# Side-chain replacements in an antibody against acyl dehydratase

Target, acyl dehydratase from Actinomycetes: MTLVVRGMDEIRALAGRDLGHSSWREVTQELIDAFADVSGDHQWIHTDPERAAEGPFGRTIAHGYLTLSWGIPLVAELLRVEGVGMALNYGVNKVRFPSPVPVGSRVRLHARVVDVVPVKGDGVQVTREFTFEVEGQEKPACVAESLTRYYP

Starting antibody Fv, with heavy (HC) and light (LC) chains each numbered sequentially: VH: QVQLVQSGAEVKKPGASVKVSCKASGYTGTLLIINWVRQAPGQGLEWMGWINIQKGKANYAQKVQGRVTMTADTSTSTAYMDLRSLRSDDTAVYYCARFIVDMDPGKRTPEIVWGQGTTVTVSS VL: DIVMTQTPLSLSVTPGQPASISCKSSQSLLFGDFINALYWYLQKPGQPPQLLIYEASNRASGVPDRFSGSGSGTDFTLKISRVEAEDVGIYYCMQKYDYPYTFGQGTKVEIK

This is the structural model for those sequences.
């Protein structure tokens, strides 16, 4: 279920809110190869299935940054903000990649709003904790704090 | 659960060629990779390379490149190793093998399986 | 090529006594801080090699607990706590860190 908030006052009320979990998405070799092309990272651990099958992970793995970038579409399943003048993907504070994401795995986002603070221009900054889960794994694929700013 | 069954022994003269087969059964995945390893009499083991049966893609050890061709028949799940211009020091047992590992740390279950071996004797 | 050096090359052991085999690699076999790409095989007379230990320290399915592997990086050890008659054969270490995959020279284990 997507939470819809409208206007700056409803955004301010998000502090502490658990946004829940996104749908699961499969990580395919096609997706990894496309990200390798975009990022320029063609290391064999991502792009050589035959070598990877006998290597340390047993399969190719997604780039850590590919997993992080999925935060954009997956958080959109959880939260939609309406009635604002501008939304800015401001940054991240801390990103870690505790476990690999093998090809064929399913990944989902768990997101929680940890803080909402005022910023210049009558805006607010929303800090969200992202935890990217891999189906069947105890350790997350990625943990990050995402910063979004909203302005009237 | 994968089993590898190889063709029978061969006796060849120097200058001939030999083609050894390795049939895989019990495989259900998308990457059927078969390694070739040889063992000369009284000697250790020497890796020769691998082939992906499904794609026909091969990777050769540098030391054997030029005389070895690895091919596959996808419909029978069979890998072939063709060694040309045989010399007496090519006398060996030729093994096919899988050297696959499972991804999950702590739950890693290797699929490491060897064929029974094919003796190739090269003598004049 | 990564050179794998086994010592000793031959062991003659009284049944029930321990045995220890060393395998040293010319470079580290440790992927990051995760996995040592080091494998131990036993080749019994007239048979293909059989996996004993994978990733330096894990026993393969069906391998008795008298077999154990240890070590990391460049120095690895296979131990047999009590050698039995069925343990006779040639033991090989193998690296899968980089192409070409390479094996140690082998250690022949015999019963006195």
């Amino acid at each position: 279920m997507t939470l819809v908030v409208r206007g700056m006052d409803e955004i301010r009320a998000l502090a502490g809110r658990d946004l829940g979990h996104s749908s699961w998405r499969e990580v395919t070799q096609e997706l990894i190869d496309a990200f390798a092309d975009v990022s320029g990272d063609h290391q064999w651990i991502h792009t050589d299935p035959e070598r990877a099958a006998e290597g340390p992970f047993g399969r190719t793995i997604a780039h850590g940054y590919l997993t992080l970038s999925w935060g954009i579409p997956l958080v959109a399943e959880l939260l939609r903000v309406e009635g604002v003048g501008m939304a800015l993907n401001y940054g991240v504070n801390k990103v870690r990649f505790p476990s690999p994401v093998p090809v064929g795995s399913r990944v989902r986002l768990h997101a929680r709003v940890v803080d909402v603070v005022p910023v210049k221009g009558d805006g607010v900054q929303v800090t969200r904790e992202f935890t990217f889960e891999v189906e069947g794994q105890e350790k997350p694929a990625c943990v990050a704090e995402s910063l979004t700013r909203y302005y009237p | 659960q994968v089993q590898l069954v190889q063709s029978g022994a061969e006796v060849k003269k120097p200058g001939a060629s030999v083609k050894v087969s390795c049939k895989a059964s019990g495989y259900t995945g998308t990457l059927l990779i078969i390694n070739w390893v040889r063992q000369a009499p009284g000697q250790g083991l020497e890796w020769m390379g691998w082939i992906n049966i499904q794609k026909g893609k091969a990777n050769y050890a540098q030391k054997v490149q030029g005389r070895v061709t690895m091919t596959a028949d996808t419909s029978t799940s069979t890998a072939y190793m063709d060694l040309r211009s045989l010399r007496s020091d090519d006398t060996a047992v030729y093994y096919c093998a899988r050297f696959i590992v499972d991804m999950d740390p702590g739950k890693r279950t290797p699929e490491i399986v060897w064929g029974q071996g094919t003796t190739v004797t090269v003598s004049s | 090529d990564i050179v794998m050096t086994q010592t000793p090359l031959s062991l003659s052991v009284t049944p029930g006594q321990p045995a220890s085999i060393s395998c040293k690699s010319s470079q580290s076999l440790l992927f990051g801080d995760f996995i040592n790409a080091l494998y131990w095989y036993l080749q019994k007379p007239g048979q293909p090699p059989q996996l004993l230990i994978y990733e330096a320290s894990n026993r393969a399915s069906g391998v008795p607990d008298r077999f154990s592997g240890s070590g990391s990086g460049t120095d690895f050890t296979l131990k047999i706590s009590r050698v039995e008659a069925e343990d006779v054969g040639i033991y090989y270490c193998m690296q899968k860190y980089d192409y070409p995959y390479t094996f140690g020279q082998g250690t022949k284990v015999e019963i006195k």

All structures and binding outcomes here are computed predictions, not measurements.

1. The first trial changes HC leucine 31 to proline and LC aspartate 33 to phenylalanine. The leucine grazes target Pro49, Glu50 and Ala53, while the aspartate has no stable contact. The variant is predicted to fall far short of the starting design, which remains the reference. No reliable bound structure emerges. Proline may distort the loop, but the replacements cannot be judged separately.

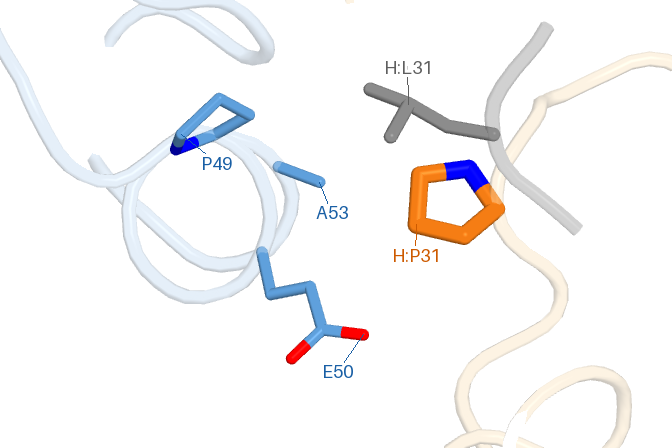
HC leucine 31 (gray) to proline (orange), with target Pro49, Glu50 and Ala53 (blue). Here and below, any dashes link polar atoms that lie close in one sampled model; some don't hold up in repeat predictions, and the text doesn't count them.

2. This trial changes HC leucine 31 to phenylalanine and LC tyrosine 101 to serine. The leucine makes only light contact, whereas the tyrosine lies against target Glu54 and hydrogen-bonds to it. Our model suggests that the pair hinders recognition, and it is dropped. The binding geometry is uncertain, but serine is probably too short to replace the tyrosine's contacts.

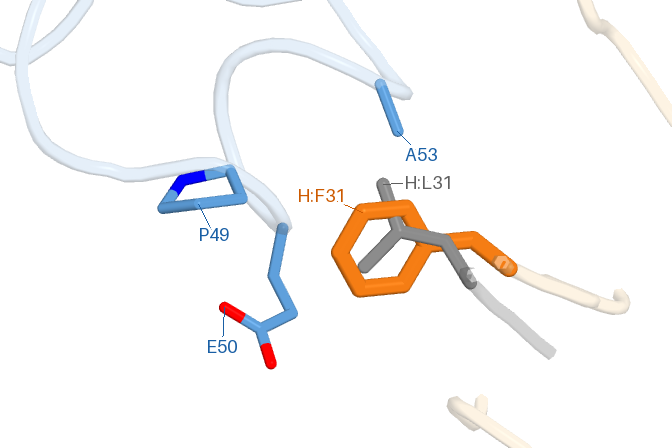
HC leucine 31 to phenylalanine, with target Pro49, Glu50 and Ala53.

3. The replacements are HC isoleucine 33 to histidine, HC asparagine 35 to lysine and HC asparagine 52 to glycine. HC Ile33 and Asn52 touch target Glu50, the latter with a hydrogen bond, and HC Asn35 hydrogen-bonds to target Glu54. Judged against the reference, the set confers greatly diminished predicted binding and is discarded. No dependable complex is obtained. A disrupted fit around the glutamates may outweigh any attraction from lysine's charge.

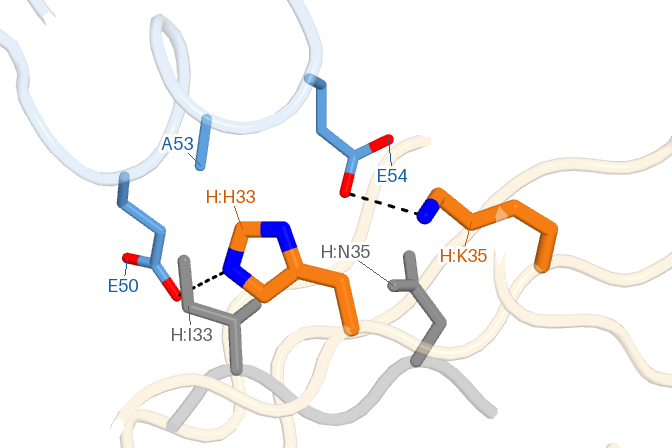
HC isoleucine 33 to histidine and asparagine 35 to lysine, with target Glu50, Ala53 and Glu54.

4. Next come HC asparagine 52 to tyrosine and LC tyrosine 101 to arginine, replacing hydrogen-bond partners of target Glu50 and Glu54, respectively. Introduced into this binder, they are roughly neutral for modelled binding, so the reference stands. HC Tyr52 touches target Glu50 without a hydrogen bond, while LC Arg101 forms a salt bridge with target Glu54 and hydrogen-bonds to its backbone. HC Asp102 gains a salt bridge to target Arg59, and nearby packing rearranges. Gains and losses plausibly cancel.

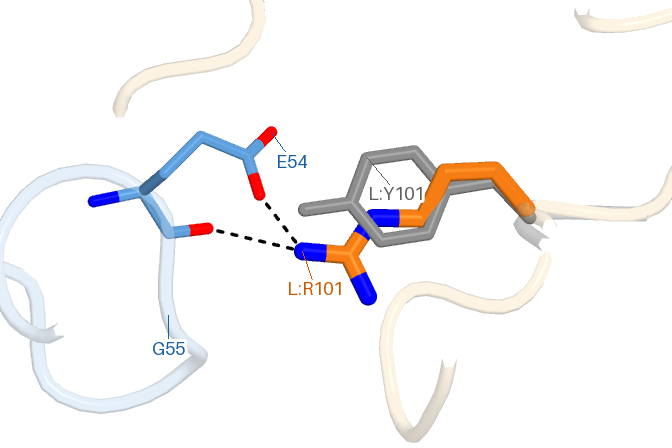
LC tyrosine 101 to arginine, with target Glu54 and Gly55 and the earlier binder superimposed on the new pose.

5. This trial changes HC methionine 103 to tyrosine and LC tyrosine 99 to phenylalanine. The methionine rests on target Phe57, and the original tyrosine on target Arg51. Once both replacements are in the sequence, affinity is expected to be lower, and neither is kept. The antibody cannot be placed with confidence, so contacts do not reveal which is responsible.

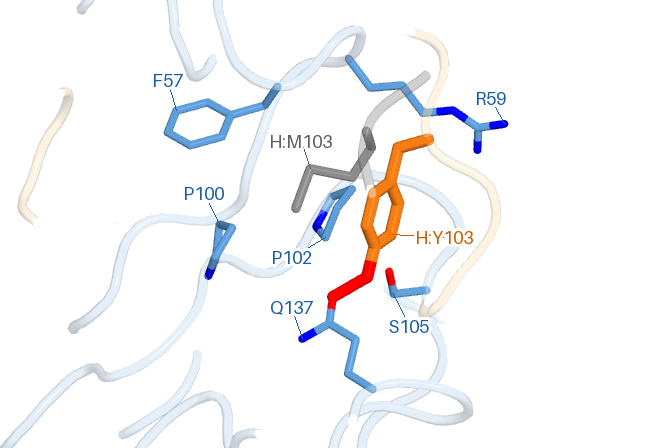
HC methionine 103 to tyrosine, with target Phe57, Arg59, Pro100 and Pro102.

6. The replacements are HC leucine 31 to glycine, HC lysine 55 to leucine and LC phenylalanine 31 to serine. HC Leu31 brushes a target helix, HC Lys55 forms a salt bridge with target Glu50, and LC Phe31 covers target Trp44 and Pro56. The set is predicted to underperform the reference by a wide margin and is dropped. Its placement is unresolved, but losing both a charge pair and aromatic packing is a likely cost.

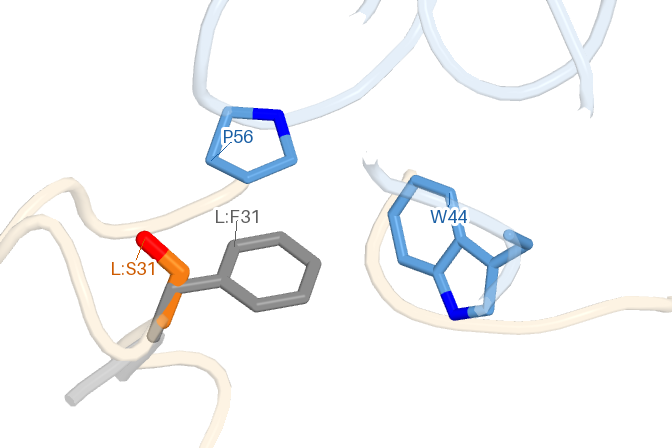
LC phenylalanine 31 to serine, superimposed on the earlier pose, with target Trp44 and Pro56.

7. This trial changes HC isoleucine 100 to tryptophan and HC methionine 103 to tyrosine in the third HC binding loop. The old residues touch target Ala53 and Phe57, respectively. Our model suggests that the pair enhances recognition, and the variant becomes the reference. HC Trp100 lies against target Ala53 and Gly58 and hydrogen-bonds to their backbones, while HC Tyr103 spans target Phe57, Pro100 and Pro102. Neighbouring packing grows, although HC Val101 loses its backbone hydrogen bond to target Ala53. The broad rings probably cover the target's loops more fully, but the credit belongs to the pair.

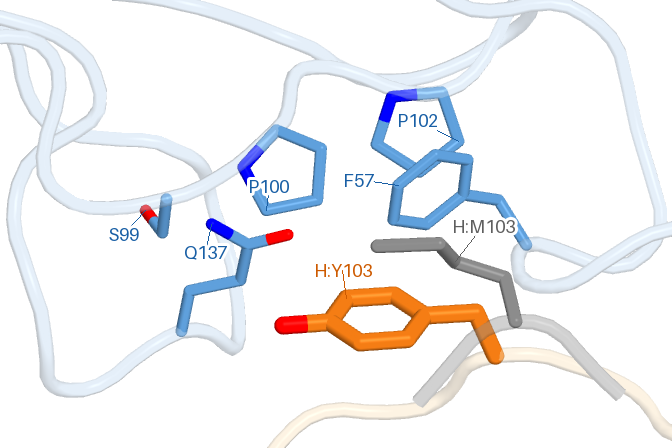
HC methionine 103 to tyrosine, with target Phe57, Ser99, Pro100, Pro102 and Gln137.

8. Next come HC phenylalanine 99 to lysine and LC tyrosine 99 to phenylalanine. HC Phe99 hydrogen-bonds through its backbone to target Glu54, and LC Tyr99 touches target Arg51. Judged against the reference, the pair confers much weaker computed binding and is discarded. No trustworthy complex results. Lysine may fail to support the loop as the ring did, though the LC replacement, shared with trial 5, is also suspect.

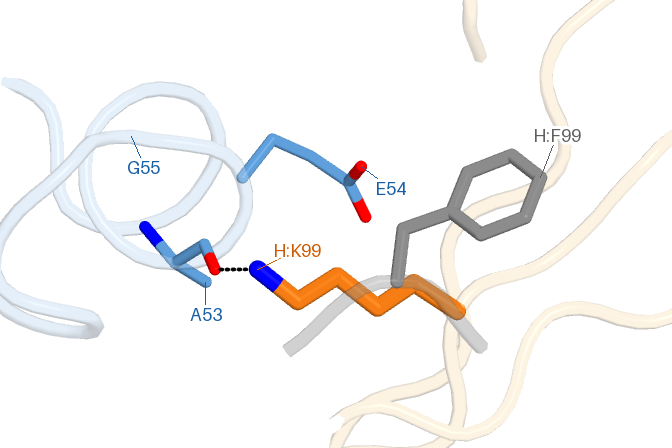
HC phenylalanine 99 to lysine, with target Ala53, Glu54 and Gly55.

9. The replacements are HC leucine 31 to tryptophan and HC tryptophan 50 to tyrosine. HC Leu31 now sits against target Pro49 and Ala53, and HC Trp50 against target Glu50. Introduced into this binder, they are a large predicted setback and are not retained. Without a reliable structure, crowding at the first site and lost packing at the second remain conjectures.

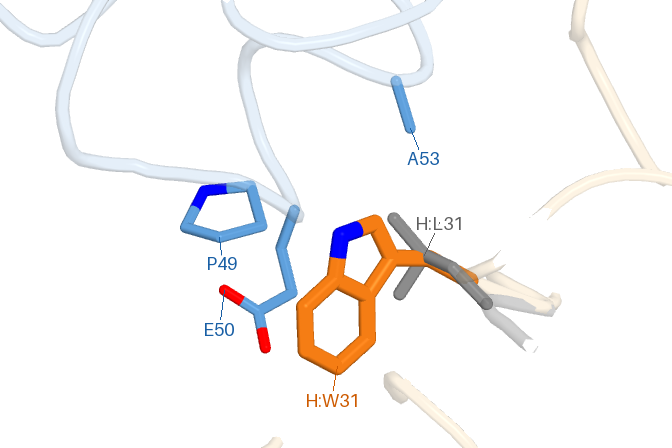
HC leucine 31 to tryptophan, superimposed on the earlier pose, with target Pro49, Glu50 and Ala53.

10. This trial changes only LC aspartate 98 to valine. The aspartate forms a salt bridge with target Arg51. Once valine is in the sequence, affinity is expected to be lower, so aspartate stays. Valine scarcely reaches the arginine, and HC Leu31 loses its packing against target Ala53. An uncharged side chain cannot sustain the salt bridge, which probably explains the decline.

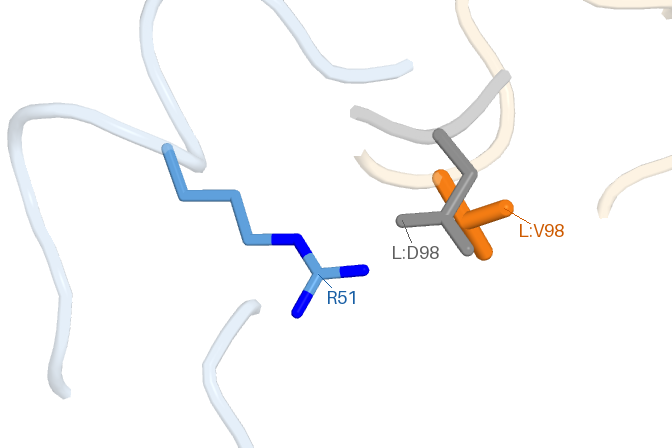
LC aspartate 98 to valine, with target Arg51.

11. The sole replacement is HC asparagine 35 to tyrosine, at a hydrogen-bond partner of target Glu54. The variant is predicted to underperform the reference severely and is dropped. Although no convincing complex emerges, the result suggests that a bulky ring cannot fit where the small amide meets the glutamate.

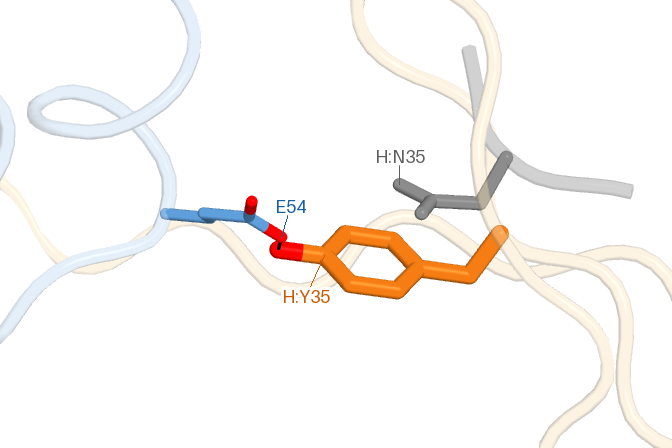
HC asparagine 35 to tyrosine, with target Glu54.

12. Next come HC isoleucine 33 to tyrosine and HC asparagine 35 to arginine. The isoleucine touches target Glu50 and Glu54, and the asparagine hydrogen-bonds to the latter. Our model suggests that the pair greatly hinders recognition, and the reference stands. The new contacts are unknown. Lysine, tyrosine and arginine at HC position 35 are all larger than asparagine, so crowding could be their common problem.

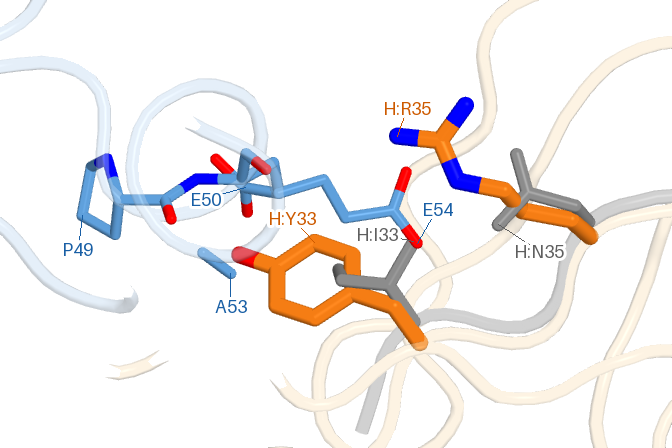
HC isoleucine 33 to tyrosine and asparagine 35 to arginine, superimposed on the earlier pose, with target Pro49, Glu50, Ala53 and Glu54.

13. This trial changes HC isoleucine 33 to lysine and HC proline 105 to tyrosine. The isoleucine contacts target Glu50 and Glu54, and the proline target Gly136 and Gln137. Judged against the reference, the pair confers sharply diminished predicted binding and is discarded. The bound arrangement is uncertain. Losing either isoleucine's compact packing or proline's rigidity could be responsible.

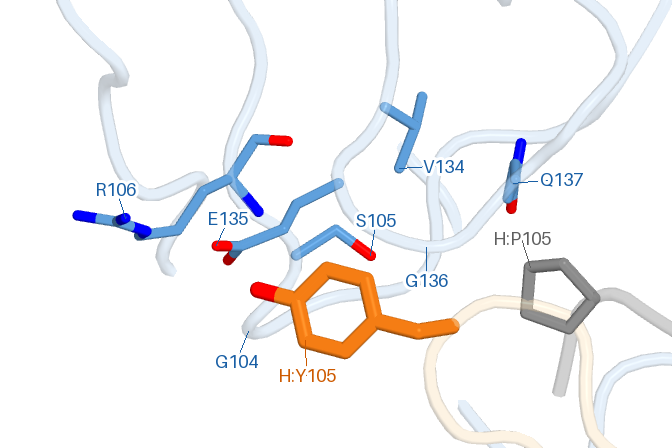
HC proline 105 to tyrosine, superimposed on the earlier pose, with target residues including Gly136 and Gln137.

14. The sole replacement is HC threonine 30 to glycine, at a loop position with no persistent target contact. Introduced into this binder, it is a predicted improvement and enters the reference. Glycine makes no stable contact either, and HC Trp100 loses its hydrogen bond to target Ala53. The contacts do not explain the gain, though added loop flexibility might.

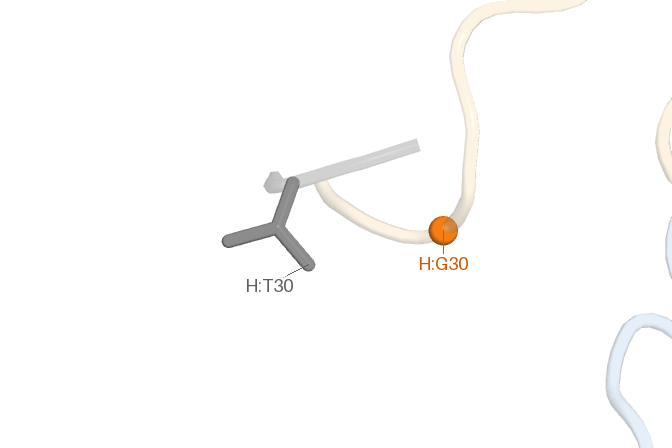
HC threonine 30 to glycine, with the earlier binder superimposed on the new pose and no target residue near enough to draw.

15. Next come HC tryptophan 100 to isoleucine and HC arginine 108 to lysine. The tryptophan touches target Ala53 and Gly58, hydrogen-bonding to the latter's backbone, and the arginine hydrogen-bonds to the backbone of target Pro56. Once both replacements are present, affinity is expected to be lower, and neither is kept. HC Ile100 touches only target Ala53, HC Lys108 just brushes target Pro56, and HC Tyr103 loses a backbone hydrogen bond to target Phe57. A looser hold on this target loop seems to outweigh contacts regained at target Glu50 and Ala53.

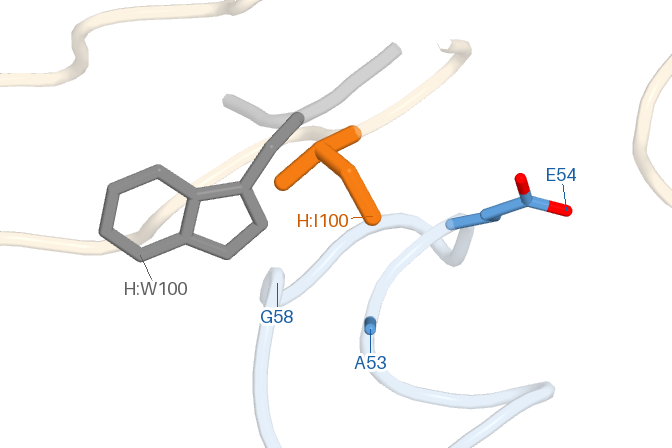
HC tryptophan 100 to isoleucine, with target Ala53, Glu54 and Gly58.

16. The replacements are LC aspartate 33 to phenylalanine, LC alanine 37 to leucine and LC lysine 96 to arginine. Only the lysine has a stable contact, a hydrogen bond to the backbone of target Glu54. The set is predicted to outperform the reference and is adopted. LC Arg96 preserves that bond, LC Leu37 reaches target Pro56, and LC Phe33 makes no lasting contact. LC Phe31 extends to target Ile45 and Phe57, and HC Val101 gains a backbone hydrogen bond to target Gly58, though some other packing is lost. Fuller hydrophobic coverage is a plausible cause, but no replacement is isolated.

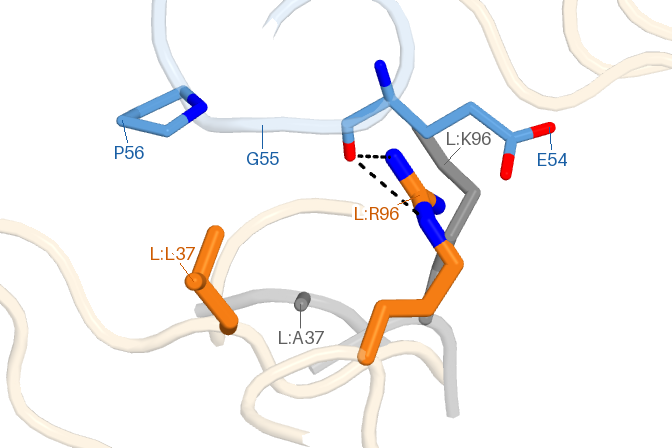
LC lysine 96 to arginine and alanine 37 to leucine, with target Glu54, Gly55 and Pro56.

The best design carries HC Gly30, Trp100 and Tyr103 with LC Phe33, Leu37 and Arg96. It is predicted to bind far better than the start, with moderate confidence in its modelled interface.

Final sequence: VH: QVQLVQSGAEVKKPGASVKVSCKASGYTGGLLIINWVRQAPGQGLEWMGWINIQKGKANYAQKVQGRVTMTADTSTSTAYMDLRSLRSDDTAVYYCARFWVDYDPGKRTPEIVWGQGTTVTVSS VL: DIVMTQTPLSLSVTPGQPASISCKSSQSLLFGFFINLLYWYLQKPGQPPQLLIYEASNRASGVPDRFSGSGSGTDFTLKISRVEAEDVGIYYCMQRYDYPYTFGQGTKVEIK

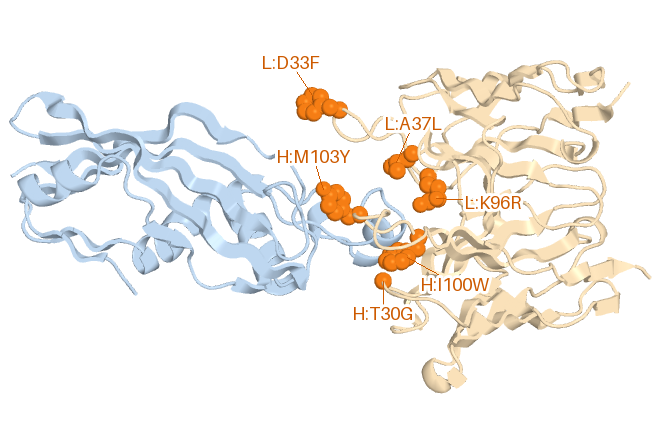
The final complex, with the target pale blue, the binder pale orange and the replaced side chains as orange spheres.

At the target's helix, the predictions favor closely fitted polar partners. Target Glu54 takes hydrogen bonds from the small HC Asn35 and from LC Tyr101, while target Arg51 pairs with the acidic LC Asp98 beside the aromatic LC Tyr99. Single replacements give the clearest support for keeping HC Asn35 and LC Asp98. Target Glu50 receives packing from HC Ile33 and Trp50, a hydrogen bond from HC Asn52 and a salt bridge from HC Lys57.

Around target Pro56 to Gly58, the predictions favor backbone hydrogen bonds and broad nonpolar contact: large aromatics at HC positions 100 and 103, together with LC Phe31, Ile35 and Leu37. Glycine is also favored at HC position 30. The predictions argue against enlarging HC Asn35 or removing the charge of LC Asp98. Combined replacements further suggest caution in trading fitted residues at HC positions 33 and 99 for lysine, even with target glutamates close by.